# Mutating a nanobody against a DUF952 domain-containing protein

Our target is a DUF952 domain-containing protein from a Caldilineaceae bacterium.

Target sequence: MSSQPTNHAPASVHIFHMLPQQEWDARSDAAIYAPTSLAAEGFIHCTGDTTRLIWVANHFYRQAVGDFVILTIDSTRLQASLQWDEADGFLFPHIYGPLNLDAVTDVQPFPRTDDGQFLPLARDIAQTDT

Starting nanobody, numbered sequentially along the chain: QVQLVETGGGLVQAGGSLRLSCAASGRSLKDFVIAWFRQAPGTEREFVALIGTRGITFYADSVKGRFVISRDNDKNMAYLQMNSLKSEDTAIYYCGATYPYGGSNLDDPNVYSYWGQGTQVTVSS

Folding the sequences together gives this model.
């Protein structure tokens, strides 16, 4: 058996990453995404679900200016290793290396109010009231 | 809630040196990426330097080799040593802090959640 992650790895196939819309739009045509946070920290931060992503956004990024996007990442397509690490009382999936862009299965806007509150995804907001 | 206060700005002749300090209160800086940005009148905040939570540093090309960022987590301080100053270094210098959990490009001011008030640096010829 190969080595396993040393944390409580959830069964989630999809993981989520938020970044500024402008950064995503200005990216090169390269097949990989290697932001300065990867170089500075050694990994790309993600969340295991959208509820956790919204929590991260509102807890840490409410004061951040501008629009954000959400990448939906199929963790089974990652070329770099994935490890679930504890931070701030929660488990977060961290990608230890560049993100191969063919693992990104969806890109969507992260809705915000005028005062900066991050909202549930448009699909989640449209839940029925019947 | 972290509060950041920059000090150490002033007037200096070209070729001179200044050391900027960023004092944090409210929370420990150990969990933050810390960066210096600068803003000249009529421009957007320009990235200068950052230091990650694990001590890895990055510099804008315009300051590389002249500026040194450092941190002292025990004192809850970050520093920017500025050497060989040029007139184009004249700006308000801001200390910014963010958690590295979201946002991917740390040279983008939009990913920083906390800012100091800024300190003026003026380099005369």
């Amino acid at each position: 058996m190969s080595s396993q992650p040393t944390n409580h790895a959830p069964a989630s196939v999809h993981i989520f990453h938020m970044l500024p819309q402008q950064e995503w739009d200005a990216r090169s045509d390269a097949a990989i995404y290697a932001p300065t946070s990867l170089a500075a920290e050694g990994f790309i931060h993600c969340t295991g679900d959208t509820t956790r992503l919204i929590w991260v956004a509102n807890h840490f990024y409410r004061q951040a200016v501008g629009d954000f996007v959400i990448l939906t990442i199929d963790s089974t397509r990652l070329q770099a290793s994935l490890q679930w690490d504890e931070a701030d009382g929660f488990l977060f999936p961290h990608i230890y290396g560049p993100l191969n862009l063919d693992a990104v299965t969806d890109v969507q806007p992260f809705p915000r109010t005028d005062d900066g509150q991050f909202l549930p995804l448009a699909r989640d907001i449209a839940q029925t009231d019947t | 809630q972290v509060q950041l206060v920059e000090t150490g700005g002033g007037l200096v002749q070209a070729g001179g040196s200044l050391r900027l300090s960023c004092a944090a209160s409210g929370r420990s800086l150990k969990d933050f990426v810390i960066a210096w940005f600068r803003q000249a009148p009529g421009t957007e905040r320009e990235f200068v330097a950052l230091i990650g939570t694990r001590g890895i540093t990055f510099y804008a090309d315009s300051v590389k080799g002249r500026f040194v960022i450092s941190r002292d987590n025990d004192k809850n301080m970050a520093y920017l040593q500025m050497n060989s100053l040029k007139s184009e270094d004249t700006a308000i210098y801001y200390c910014g802090a963010t958690y590295p959990y979201g946002g991917s490009n740390l040279d983008d001011p939009n990913v920083y959640s906390y800012w100091g008030q800024g300190t003026q640096v003026t380099v005369s010829s």

Every structure and every effect on binding here is a computed prediction, presumably a sensible guess, but never a measurement.

## Candidate 1: p.Arg54Asn

We begin in the binder's CDR2, replacing Arg54 with asparagine. The arginine lies against the target's Glu41 and hydrogen-bonds to its backbone.

Computed binding goes down, so the starting design remains our baseline, the design to beat. Asn54 still touches Glu41, but its hydrogen bond moves to the backbone of target Ala40. Arginine's reach and positive charge probably suit this acidic spot better, and a few contacts gained in CDR3 do not compensate.

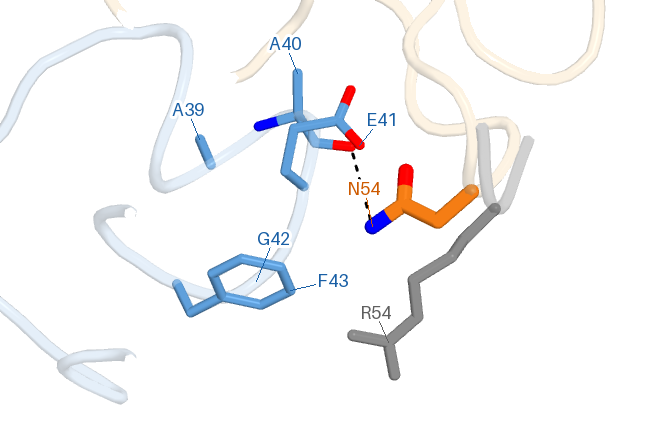
Here is p.Arg54Asn beside target Ala40, Glu41 and Phe43, with the old side chain gray, the new one orange and target residues blue. These views use one predicted model apiece and draw its polar contacts as dashes; some don't hold up in repeat predictions, and the text doesn't count them.

## Candidate 2: p.Val33Trp/p.Tyr99Leu

Now we change two binder residues. Val33 in CDR1, which only grazes target Glu41, becomes tryptophan. Tyr99 in CDR3, which rests on target Phe60 and bonds through its backbone to target Tyr61, becomes leucine.

The pair is far inferior by the score, and the complex cannot be modelled reliably. Crowding by tryptophan or loss of the tyrosine ring could be responsible, but we cannot separate them.

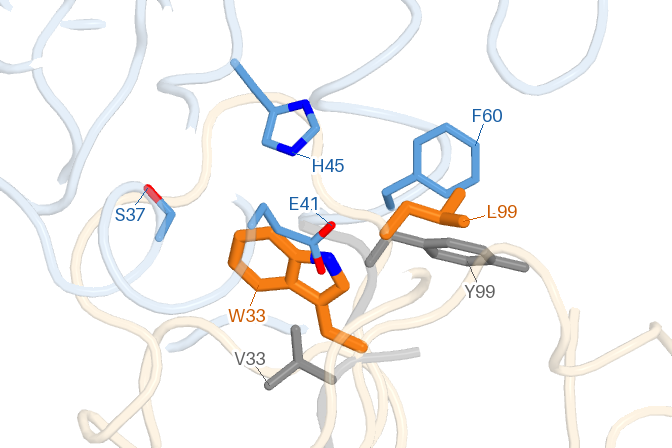
We see p.Val33Trp/p.Tyr99Leu with target Ser37, Glu41, His45 and Phe60.

## Candidate 3: p.Gly102Ile

Gly102, in the binder's CDR3, makes a backbone hydrogen bond to target Tyr61. What happens if we give it an isoleucine side chain?

Computed binding holds about level, and we keep glycine. Ile102 preserves the bond and touches target Met18 and Tyr61, while binder Tyr101 also gains contact with Tyr61. There seems to be room here, though filling it brings no clear benefit.

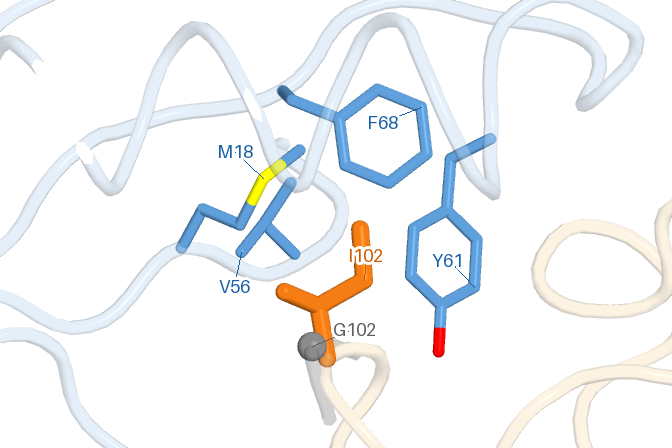
This view shows p.Gly102Ile among target Met18, Val56, Tyr61 and Phe68.

## Candidate 4: p.Phe32Leu

Back in CDR1, we exchange binder Phe32 for the smaller leucine. The phenylalanine has no consistent contact with the target.

This candidate is superior by the score and becomes the baseline. Leucine has no lasting contact either, and binder Ser104 loses a hydrogen bond to target Glu23. The contacts do not explain the gain; an indirect effect on loop shape is one possibility.

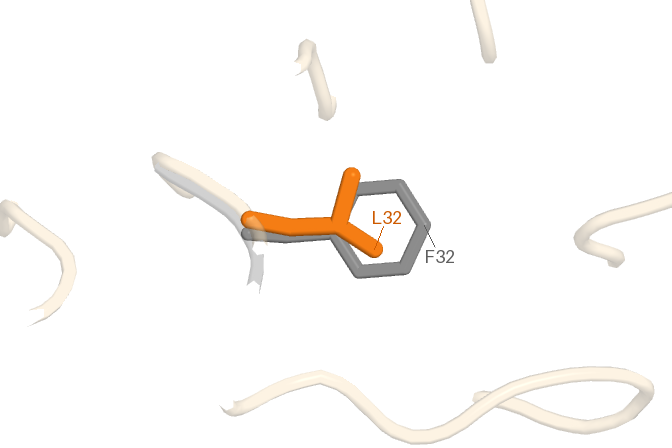
Here p.Phe32Leu appears with no target residue near enough to draw.

## Candidate 5: p.Gly103Val

The binder's Gly103, in CDR3, brushes several target residues, including His17, Met18, Tyr33 and Ser37. We put valine there.

Computed binding drops sharply. Val103 touches target Tyr61 and makes a backbone hydrogen bond to Ser37, but its neighbor Gly102 loses the bond to Tyr61. A branched side chain may distort a turn that relies on glycine's small size and flexibility.

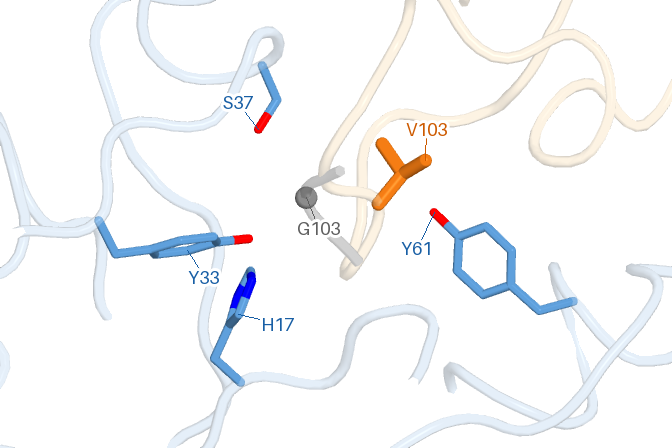
Target His17, Tyr33, Ser37 and Tyr61 are drawn around p.Gly103Val.

## Candidate 6: p.Tyr101Phe

Tyr101 in the binder's CDR3 sits against target His45 and Phe60, with its backbone bonded to target Tyr61. Phenylalanine removes just the hydroxyl.

By the score, the result is inferior to the baseline. Phe101 holds on to Phe60 and the backbone bond but leaves His45, which binder Pro100 now contacts. The hydroxyl may help seat the ring, although the baseline shows no hydrogen bond from it to the target.

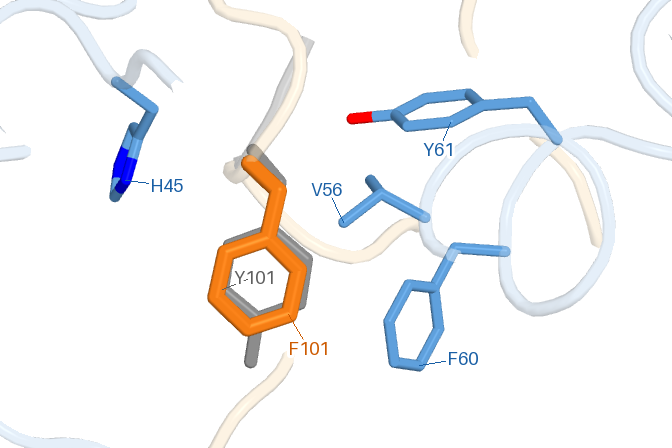
We see p.Tyr101Phe with target His45, Val56, Phe60 and Tyr61.

## Candidate 7: p.Gly102Glu/p.Tyr114Ile

Both mutations lie in the binder's CDR3. Glutamate replaces Gly102, whose backbone bonds to target Tyr61, and isoleucine replaces Tyr114, which only skims target Phe60 and Gln63.

Computed binding goes far down, with no dependable placement of the nanobody. Since isoleucine is tolerated at 102, we might suspect the new charge in largely nonpolar surroundings, but the mutation at 114 could matter too.

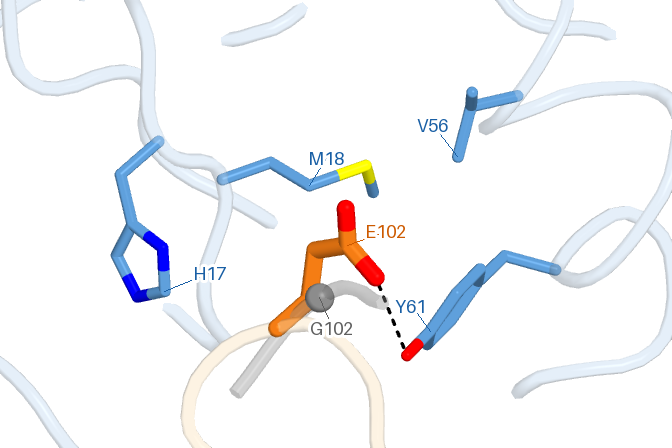
This close-up shows p.Gly102Glu with target His17, Met18, Val56 and Tyr61.

## Candidate 8: p.Tyr101Ile/p.Ser104Tyr

Here isoleucine replaces binder Tyr101, the ring against target His45 and Phe60. Further along CDR3, tyrosine replaces Ser104, whose backbone hydrogen-bonds to target Ser37.

The combination is inferior by the score. Ile101 touches target Val56, Phe60 and Tyr61 but misses His45. Tyr104 keeps the Ser37 bonds and reaches target Leu19, Pro20, Tyr61 and Phe68. Losing the tyrosine at 101 may outweigh that extra packing, though neither mutation is tested alone.

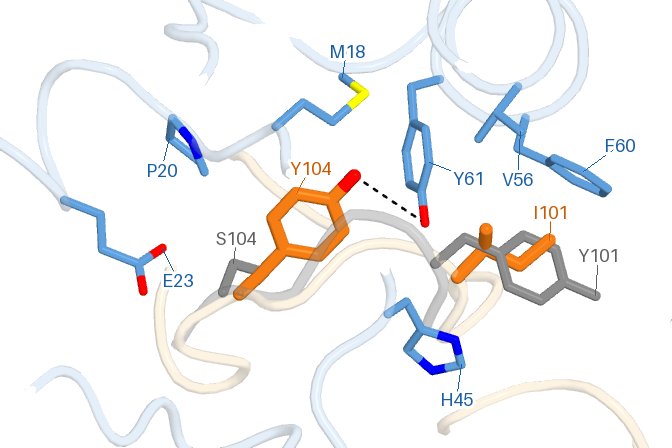
Here is p.Tyr101Ile/p.Ser104Tyr with target residues including Pro20, His45, Val56, Phe60 and Tyr61.

## Candidate 9: p.Tyr101Asn

Suppose we swap binder Tyr101 for a small polar amide, asparagine, removing the ring that meets target His45 and Phe60.

Computed binding goes down. Asn101 touches His45 and target Tyr61 and retains the backbone bond, but no longer reaches Phe60. It seems to do only part of tyrosine's job.

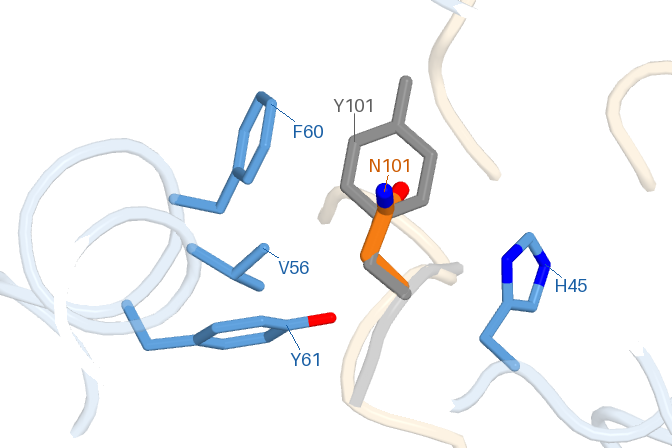
Target His45, Val56, Phe60 and Tyr61 accompany p.Tyr101Asn.

## Candidate 10: p.Tyr99Ile

We return to binder Tyr99, which leans on target Phe60 and bonds through its backbone to target Tyr61. This time it becomes isoleucine, with no other mutation.

The candidate proves inferior by the score. Both interactions survive, and binder Tyr101 even gains contacts with target Ala87 and Asp88, so the contacts offer no clear explanation. Perhaps a flat ring fits Phe60 better than a branched chain does.

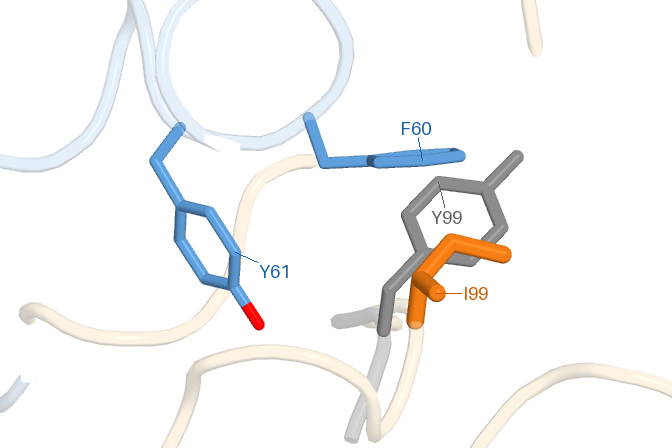
We see p.Tyr99Ile next to target Phe60 and Tyr61.

## Candidate 11: p.Tyr101Ser

Serine at binder position 101 offers a hydroxyl on a very short side chain. The tyrosine it replaces touches target His45 and Phe60 and has a backbone bond to target Tyr61.

Computed binding falls steeply. Ser101 retains only His45, and new contacts elsewhere in CDR3 do not make up for it. Losing both Phe60 and the Tyr61 bond may explain why serine costs more than asparagine.

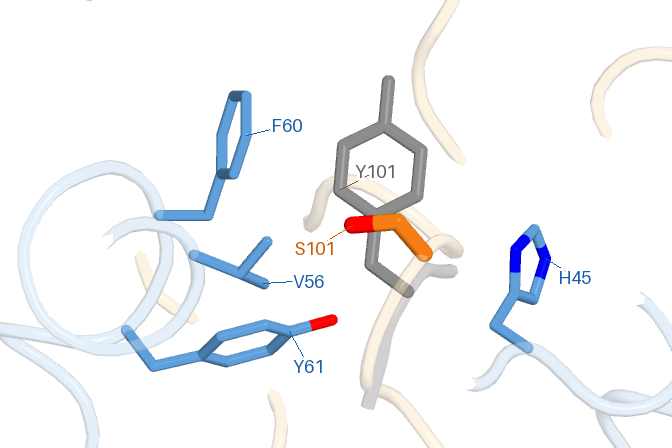
This view shows p.Tyr101Ser with target His45, Val56, Phe60 and Tyr61.

## Candidate 12: p.Thr53Val/p.Tyr101Phe

Thr53 in the binder's CDR2 lies against target Glu41 and hydrogen-bonds to it through both backbone and side chain. We make it valine, and turn binder Tyr101, beside target His45 and Phe60, into phenylalanine. Each residue loses a hydroxyl.

By the score this is far inferior, and no trustworthy arrangement of the complex emerges. Because p.Tyr101Phe alone costs less, valine probably adds to the damage by removing a bond to Glu41.

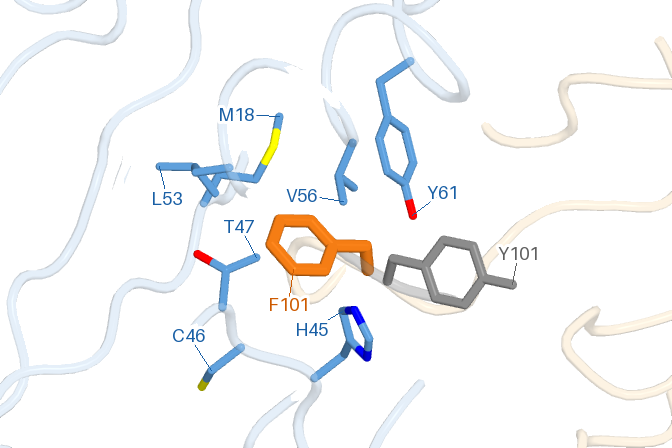
Here p.Tyr101Phe is drawn with target residues including Met18, His45, Val56 and Tyr61.

## Candidate 13: p.Leu106Phe

Leu106, in the binder's CDR3, rests on target Thr36 and Ser37. We try the larger, aromatic phenylalanine.

Computed binding goes up, and the mutation joins p.Phe32Leu in the baseline. Phe106 contacts Ser37 and target Ala40, while binder Tyr101 picks up target Val56. The broad ring probably covers this helical patch of small side chains more fully.

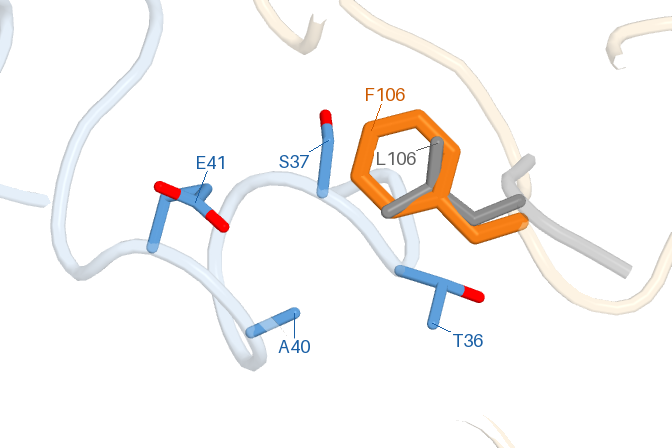
Target Thr36, Ser37, Ala40 and Glu41 are shown with p.Leu106Phe.

## Candidate 14: p.Ser113Leu

Near the end of CDR3, binder Ser113 makes only glancing contact with target Tyr61, Gln63 and Ala64. We replace it with leucine.

Leucine is superior by the score, so we carry it forward. It settles against Tyr61 and Ala64, suggesting that a longer nonpolar side chain bridges a gap that serine leaves open.

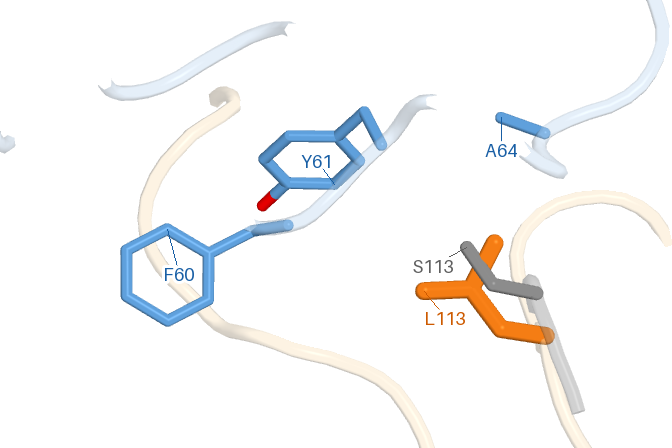
We see p.Ser113Leu beside target Phe60, Tyr61 and Ala64.

## Candidate 15: p.Phe58Leu/p.Ser104Gln

In CDR2, binder Phe58 covers target Ala39 and Ala40, and it becomes leucine. In CDR3, binder Ser104, with its backbone bonds to target Ser37, becomes glutamine.

Computed binding rises, and both mutations enter the baseline. Leu58 keeps the two alanines, while Gln104 trades the Ser37 bonds for contact with target Pro20 and Tyr61. Binder Gly103 gains a backbone-to-backbone bond with target Met18, and binder Ile56 reaches target Glu41. Binder Asn105 gives up bonds to target Glu23 and the Thr36 backbone but forms another to Thr36. CDR3 may be seated better, although we cannot credit either mutation separately.

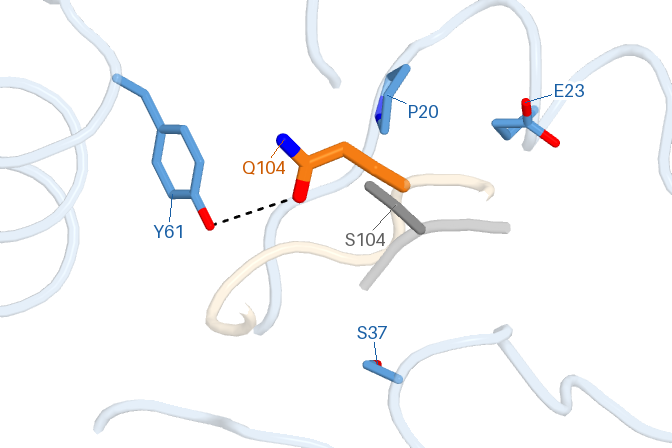
This close-up shows p.Ser104Gln with target Pro20, Glu23, Ser37 and Tyr61.

## Candidate 16: p.Thr53Phe

What about an aromatic ring at binder position 53? Phenylalanine replaces the threonine that touches target Glu41 and hydrogen-bonds to it.

The candidate is far inferior by the score, and its position on the target is uncertain. Phenylalanine cannot supply threonine's side-chain bond, and its bulk probably crowds the glutamate.

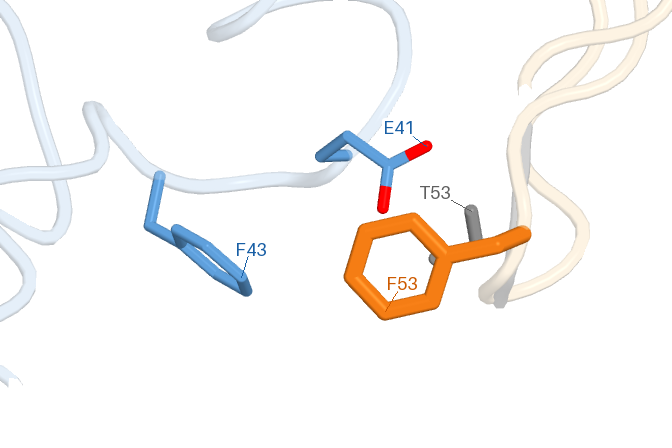
Here p.Thr53Phe is laid onto the baseline's pose, beside target Glu41 and Phe43.

## Candidate 17: p.Pro100Leu

The binder also touches target Glu41 from CDR3, through Pro100. We change that proline to leucine.

Computed binding plunges, leaving no reliable structure to inspect. Proline restricts the backbone, so it may hold its neighbors Tyr99 and Tyr101 in position in a way leucine cannot.

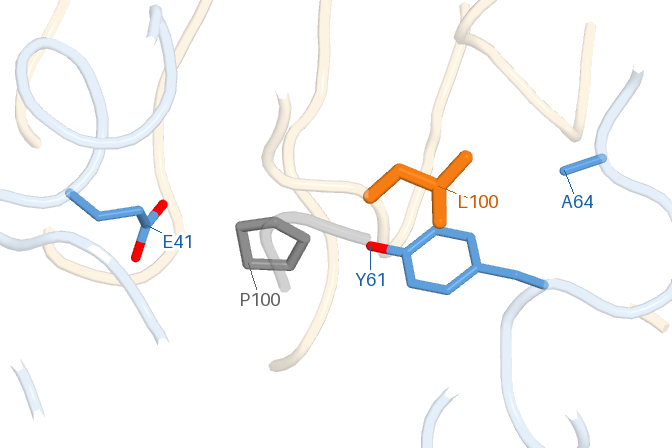
We see p.Pro100Leu overlaid on the baseline's pose, with target Glu41, Tyr61 and Ala64.

## Candidate 18: p.Thr53Arg

Now arginine replaces binder Thr53, bringing a positive charge to the position that hydrogen-bonds to target Glu41.

This is inferior by the score, and threonine stays. Arg53 keeps the packing and backbone bond and forms a salt bridge with Glu41. Even so, a compact hydroxyl apparently fits better than a long, flexible cation, consistent with the valine and phenylalanine candidates, which also lack that hydroxyl.

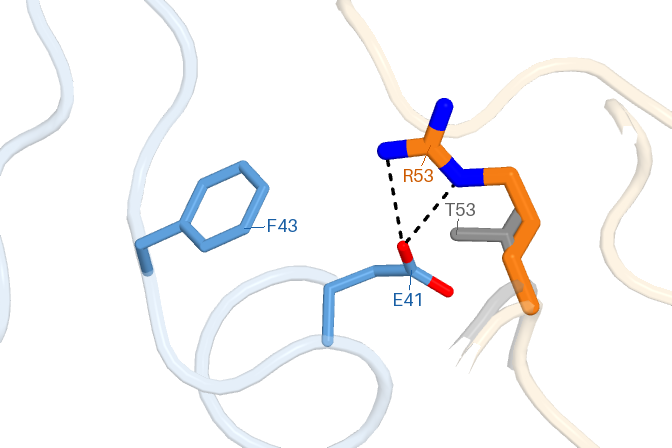
Target Glu41 and Phe43 are drawn with p.Thr53Arg.

## The resulting design: p.Phe32Leu/p.Phe58Leu/p.Ser104Gln/p.Leu106Phe/p.Ser113Leu

Our best design overall is candidate 15. It is far superior to the start by the score, and its interface is predicted with confidence.

Its sequence: QVQLVETGGGLVQAGGSLRLSCAASGRSLKDLVIAWFRQAPGTEREFVALIGTRGITLYADSVKGRFVISRDNDKNMAYLQMNSLKSEDTAIYYCGATYPYGGQNFDDPNVYLYWGQGTQVTVSS

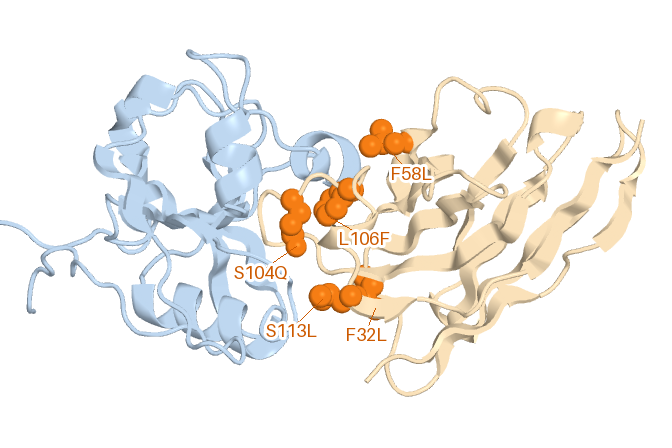
The whole final complex shows the target in pale blue, the binder in pale orange and the side chains that differ from the start as orange spheres.

## What this target wants from a binder

The predictions favor a CDR3 core that stays as it is. Binder Tyr99 and Tyr101 present rings to target Phe60 and Tyr61, and Tyr101 also reaches target His45 and Val56. Proline is preferred at binder position 100 and glycine at 103, whose backbone pairs with target Met18. Binder position 102 accepts glycine or isoleucine.

Around target Glu41, they favor the binder's small hydrogen-bond donor Thr53 and its longer partner Arg54, with nonpolar Ile56 and Leu58 covering the neighboring target alanines.

Computed binding goes up with larger nonpolar side chains outside that core: binder Phe106 over target Thr36, Ser37 and Ala40, and binder Leu113 against target Ala64. The binder's Gln104 and Leu58 are supported only as a pair, and its Leu32 helps for reasons the contacts do not reveal.

What the predictions disfavor is replacing the binder's Thr53 or core tyrosines, shortening Arg54 to asparagine, giving up Pro100, or adding bulk at Gly103. Extra contacts, even a salt bridge, need not raise computed binding when they come at the expense of a residue that already fits.